An arginine, long, positively charged and able to donate hydrogen bonds, stood out from a strand of the target, a ParB/Sulfiredoxin domain-containing protein. Substitutions in a 93-residue minibinder were evaluated against this target, each candidate being built on the running best. All structures and binding outcomes described here were predicted by computation, and none was measured experimentally.

Target sequence: MRNVKGELKFNSPAQEMHEPDKMVETTRIGGKIYEIDKLRSLAEKLPIRELPLDDVRDAVGEGHVYWIDRNGEPLAPFQIIHDWSVAQHNEDWKDHIDSITRANLDNPIWITKDGFVFDGIHRLTRAVIENKLTIKVKVFEEFPEAALQN

Starting binder sequence: SSSLEAAKKALVNLLRNGPKQDPEKVKLKLIAYANALSSTSRGAQIAEILEKHPDLIKAIDPDEEDLEVALREAAKKVGVSEEDLELLIEFIR

## Candidate 1: S2A+A32E

Our model estimated that S2A+A32E diminished binding. The substitutions removed a hydroxyl from the binder's N-terminal loop and added an acid to helix 2. Neither this candidate nor the starting design could be placed reliably on the target, so contacts offered no explanation.

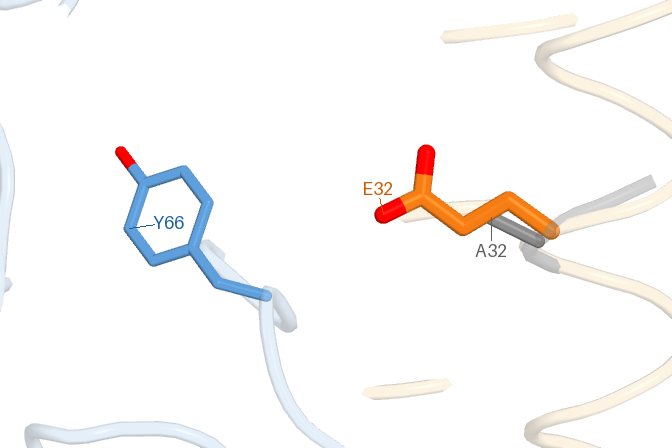
A32E near target Y66, with the old binder laid onto the new pose; close-ups show the old side chain in gray, the new one in orange and target residues in blue. Dashes in these pictures mark polar contacts in a single prediction; the text goes by what most predictions agree on, which may be fewer bonds.

## Candidate 2: Y33E

Swapped into the running best, Y33E was predicted to impair binding. An aromatic ring on helix 2 gave way to a carboxylate, and the binding mode remained uncertain.

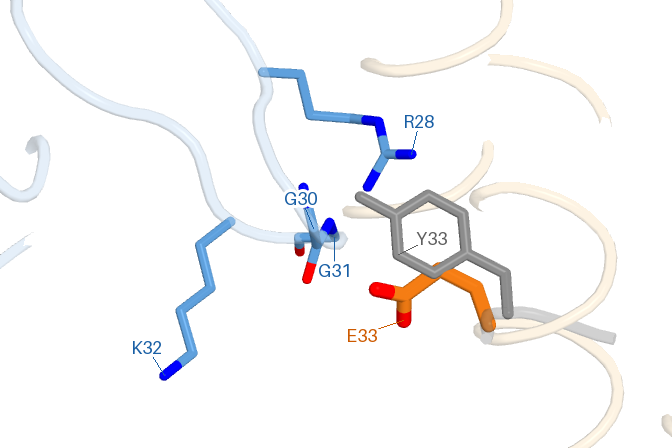
Y33E with target R28, G30, G31 and K32, the old binder laid onto the new pose.

## Candidate 3: A34F

The computed consequence of A34F was weakened binding. Adding a bulky hydrophobic ring to helix 2 yielded no dependable pose from which to infer a cause.

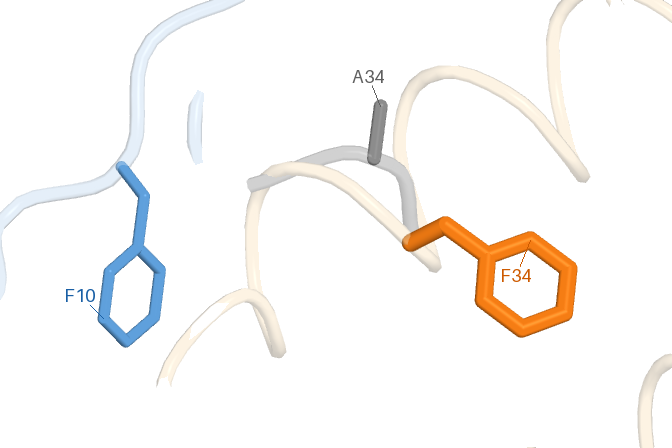
A34F beside target F10.

## Candidate 4: S41H

With the running best as the baseline, S41H lowered predicted affinity. An imidazole replaced the small hydroxyl side chain at the start of helix 3, and the interface again went unresolved.

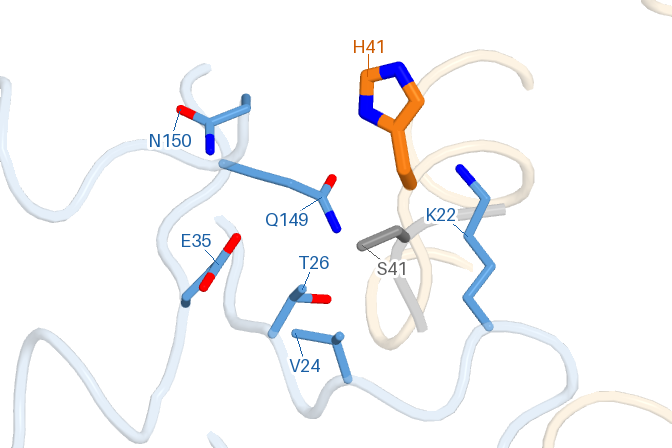
S41H with target V24, T26, E35 and Q149.

## Candidate 5: I31M+A36S

Had the binder acquired I31M+A36S, the complex would have been less stable, by the model's estimate. Helix 2 received a more flexible hydrophobic side chain and a small polar one without settling on the target. The starting design remained the running best.

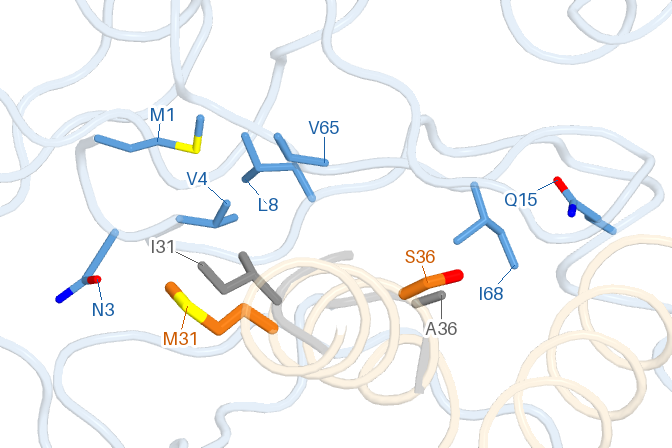
I31M+A36S with target L8, Q15, V65 and I68.

## Candidate 6: A6I

Our model estimated that A6I boosted binding. The binder now adopted a well-defined pose, with I6 on helix 1 resting against target I68 and R70. The larger, branched side chain plausibly supplied hydrophobic surface to meet the isoleucine and the arginine's aliphatic stem. A6I was carried forward.

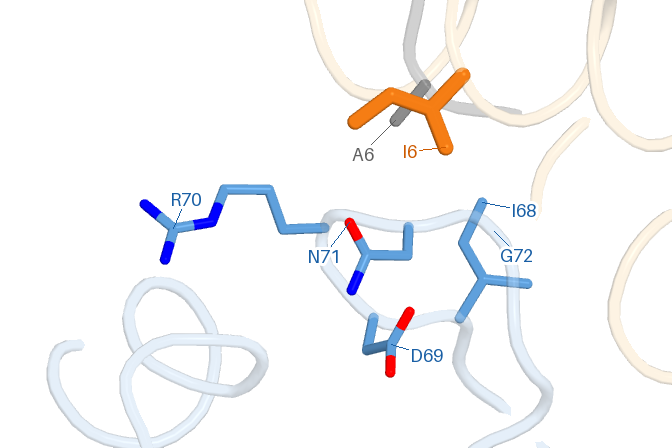
A6I with target I68, D69, R70, N71 and G72.

## Candidate 7: A32S+A36E

Introduced into the running best, A32S+A36E was predicted to impair binding severely. On helix 2, A32 had lain against target P74 and A36 against target I68; afterwards, the binder could no longer be placed with confidence. These nonpolar surfaces probably suited methyl groups better than a hydroxyl or a charge, although the two effects were not separated.

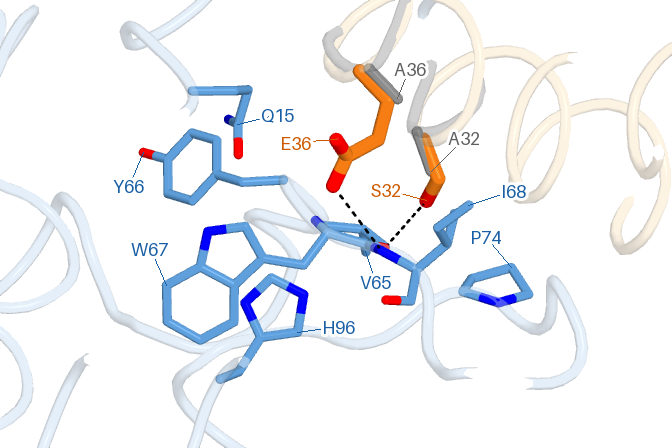
A32S+A36E with target Y66, W67, I68 and P74.

## Candidate 8: S41T+A47D

The modelled consequence of S41T+A47D was greatly weakened binding. On helix 3, S41 had only grazed target Q149, and A47 target R28, yet the candidate lost its defined pose. Such light contacts did not account for so large a change.

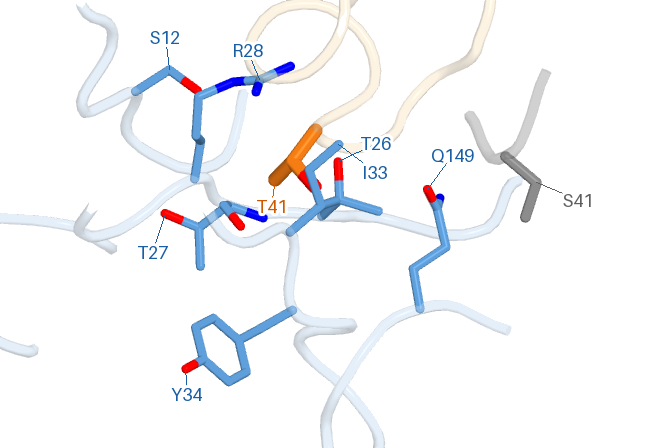
S41T with target T26, R28 and Q149, the variant laid onto the earlier design's pose.

## Candidate 9: L4V+V80I

Relative to the running best, L4V+V80I raised predicted affinity. Shortening L4 on helix 1 removed its contact with target M23, while binder loop position 80 made no persistent contact before or after. Elsewhere, binder S38, A47 and E48 came to pack against target R28, and binder P54 left target L8. The benefit may therefore have been indirect, through a reseating of the binder around the arginine. Both substitutions were retained.

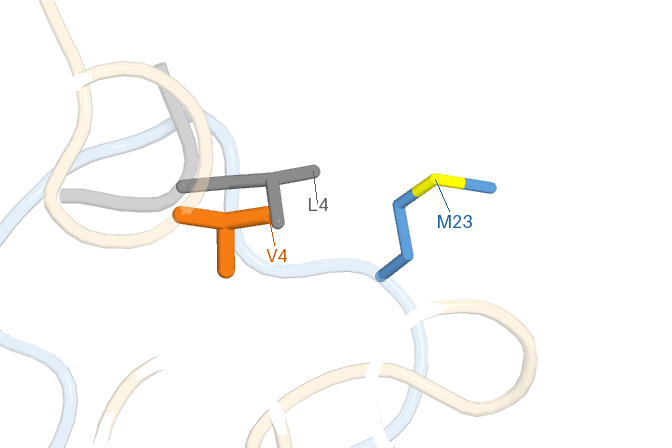
L4V beside target M23.

## Candidate 10: S2N+A7S

With S2N+A7S in the binder, the complex was expected to be far less stable. Local changes explained little: N2 brushed target E19, where S2 had had no lasting partner, and position 7 on helix 1 stayed in marginal contact with target I68. Farther away, binder S38 and A47 lost their packing against target R28, and binder S41 its hydrogen bond to target Q149, suggesting a disturbance that spread across the interface.

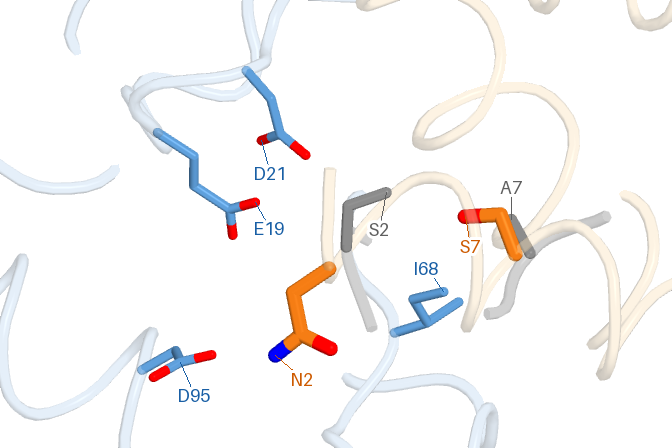
S2N+A7S with target E19, D21, I68 and D95.

## Candidate 11: E48N+L87K

Our model estimated that E48N+L87K boosted binding substantially. On helix 3, E48 had formed a salt bridge with target R28 and packed against R28, G31 and I33. The shorter, neutral N48 hydrogen-bonded to target R28 and to the backbone of G31, against which it still packed. An amide can both donate and accept hydrogen bonds, which may have suited an arginine lying near an accessible glycine backbone. Position 87 on helix 5 had no steady target contact as either residue, but an indirect contribution could not be excluded. Both substitutions were carried forward.

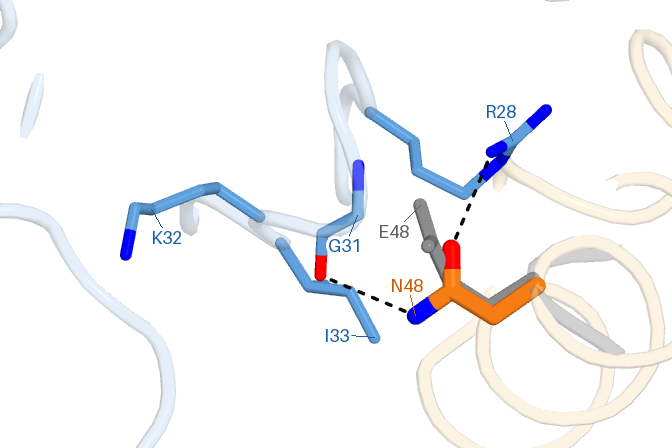
E48N with target R28, G31, K32 and I33.

## Candidate 12: I31Y

Swapped into the running best, I31Y did not appreciably alter predicted binding. I31 on helix 2 had contacted target L8 and F10; the tyrosine kept F10 and exchanged L8 for target V4, H64 and V65. Binder A44 gained contact with target R28, but binder K27 and N35 parted from target L8 and S12, respectively. Gains and losses apparently cancelled, and I31 was kept.

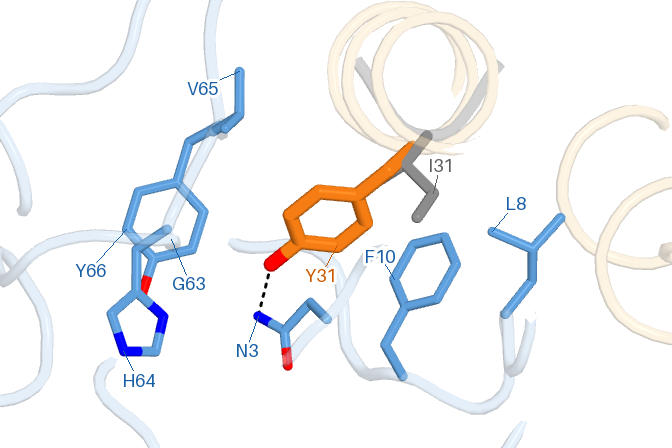
I31Y with target L8, F10, H64 and V65.

## Candidate 13: N35Q+A36D

The predicted consequence of N35Q+A36D was much weaker binding. N35 on helix 2 had hydrogen-bonded to the backbones of target K9 and V65 while nestling among F10, S12 and Y66. Glutamine, one methylene longer, retained only the Y66 contact. Binder K27 and I31 also lost target L8, and I31 lost F10, although binder A44 reached target R28. D36 still lay against target I68, placing a charge on a hydrophobic surface, so either substitution could have contributed.

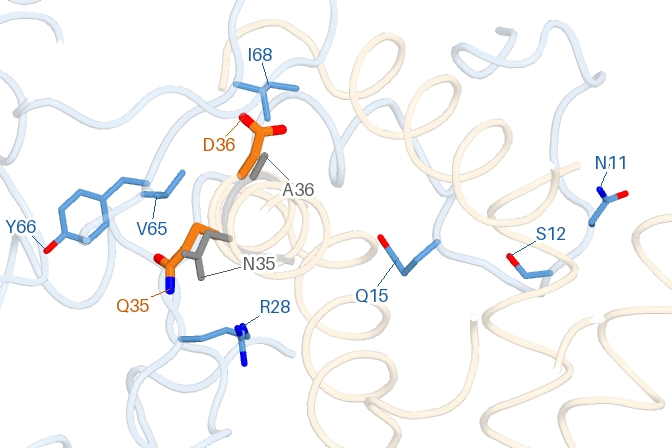
N35Q+A36D with target S12, V65, Y66 and I68.

## Candidate 14: S39T

Against the running best, S39T kept predicted affinity near baseline. At the end of helix 2, both residues packed against target Q15 and made a backbone-to-backbone hydrogen bond with target T26. That bond did not involve the side chain, which probably explained why an extra methyl group was tolerated. S39 was kept.

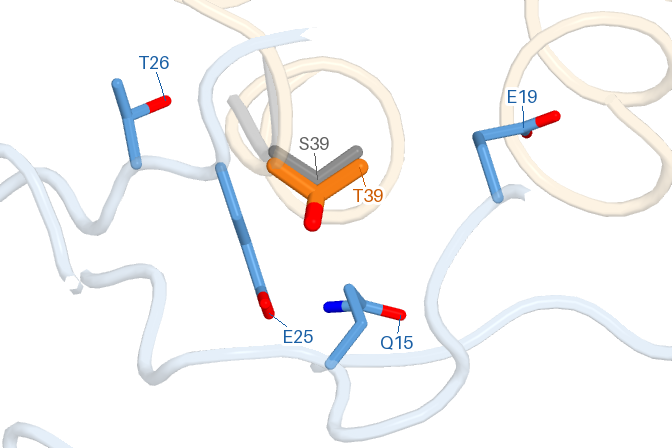
S39T with target Q15, E19, E25 and T26.

## Candidate 15: L28E+L30S

Assuming the binder acquired L28E+L30S, the complex was expected to be about as stable as before. On helix 2, E28 lost the leucine's contact with target L8 but kept those with V65 and P74, perhaps through its methylene groups. Binder position 30 merely skimmed target F10 in either form. Neither substitution was adopted.

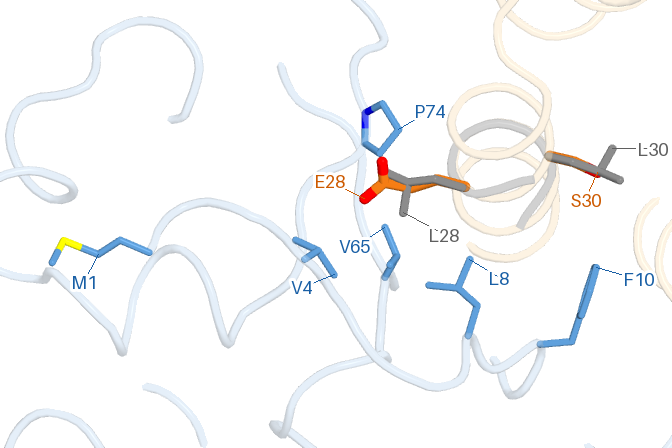
L28E+L30S with target L8, F10, V65 and P74.

## Candidate 16: K29H+N35Q

Our model estimated that K29H+N35Q sharply diminished binding. H29 on helix 2 preserved the lysine's packing against target P74 and added a hydrogen bond to target E73. Q35, however, again lacked the bonds to the target backbone and touched only Y66, while binder K27 and I31 lost the same contacts as in candidate 13. This recurrence implicated N35Q, although it was never tested alone.

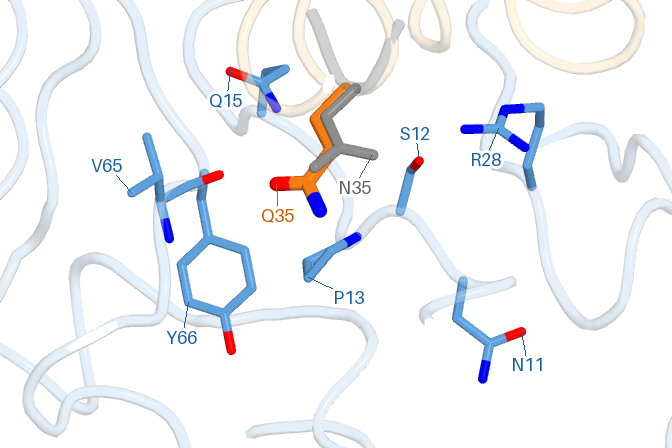
N35Q with target N11, S12, V65 and Y66.

## Candidate 17: N35Y+T40M

Placed in the running best, N35Y+T40M was computed to impair binding greatly. Y35 packed against target N3, S12, V65 and Y66 but made none of the asparagine's hydrogen bonds. In the following binder loop, M40 kept the backbone hydrogen bond to target T26 and lost the threonine's contact with target M23. Binder A10 and Y33 gained packing with target G72 and P74, whereas binder K27, L28 and K29 lost L8, V65 and P74, respectively. Aromatic bulk seemingly could not replace a close polar fit, though T40M may have shared responsibility.

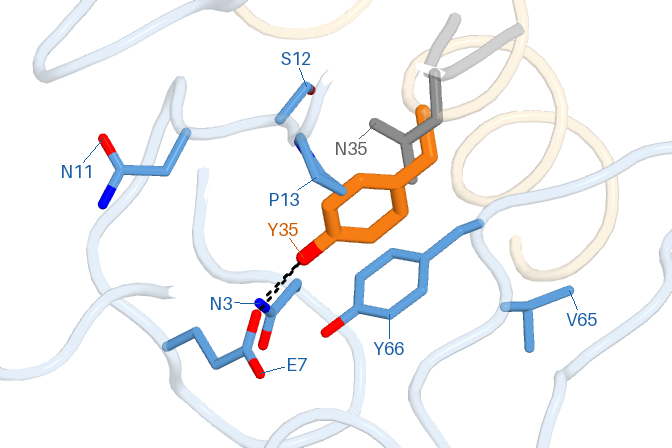
N35Y with target N3, S12, V65 and Y66.

## Final design and preferences of the target

The overall best was candidate 11, which carried L4V+A6I+E48N+V80I+L87K. It had a confidently modelled interface and was predicted to bind far better than the starting design.

Final binder sequence: SSSVEIAKKALVNLLRNGPKQDPEKVKLKLIAYANALSSTSRGAQIANILEKHPDLIKAIDPDEEDLEVALREAAKKVGISEEDLEKLIEFIR

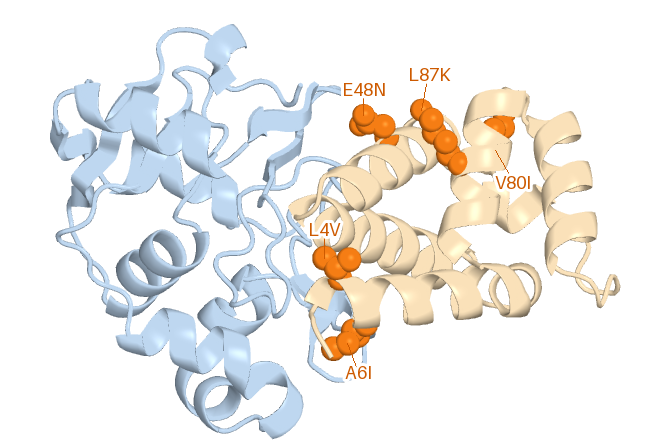
The final complex, with the target in pale blue, the binder in pale orange and side chains that differ from the start as orange spheres.

The predictions favored an interface centred on binder helix 2, with an asparagine at position 35 bonding to the backbones of target K9 and V65. Around it, binder I31 and A34 covered target F10, and alanines at 32 and 36 fitted against target P74 and I68. A branched hydrophobic residue at binder position 6 extended this patch to target R70. Small hydroxyl-bearing residues at binder positions 38 to 41 engaged target T26, through backbone hydrogen bonds, as well as R28 and Q149. Target R28 was also met by binder A47, by a salt bridge from E51 and by a neutral amide at 48, which was favored in combination with L87K.

Binder positions 28, 30, 31 and 39 accepted some substitutions without predicted gain. The predictions disfavored candidates with larger residues at 35, polar or acidic residues at 32 and 36, or replacements of the small residues at 2, 7, 41 and 47, although most of this evidence came from paired substitutions.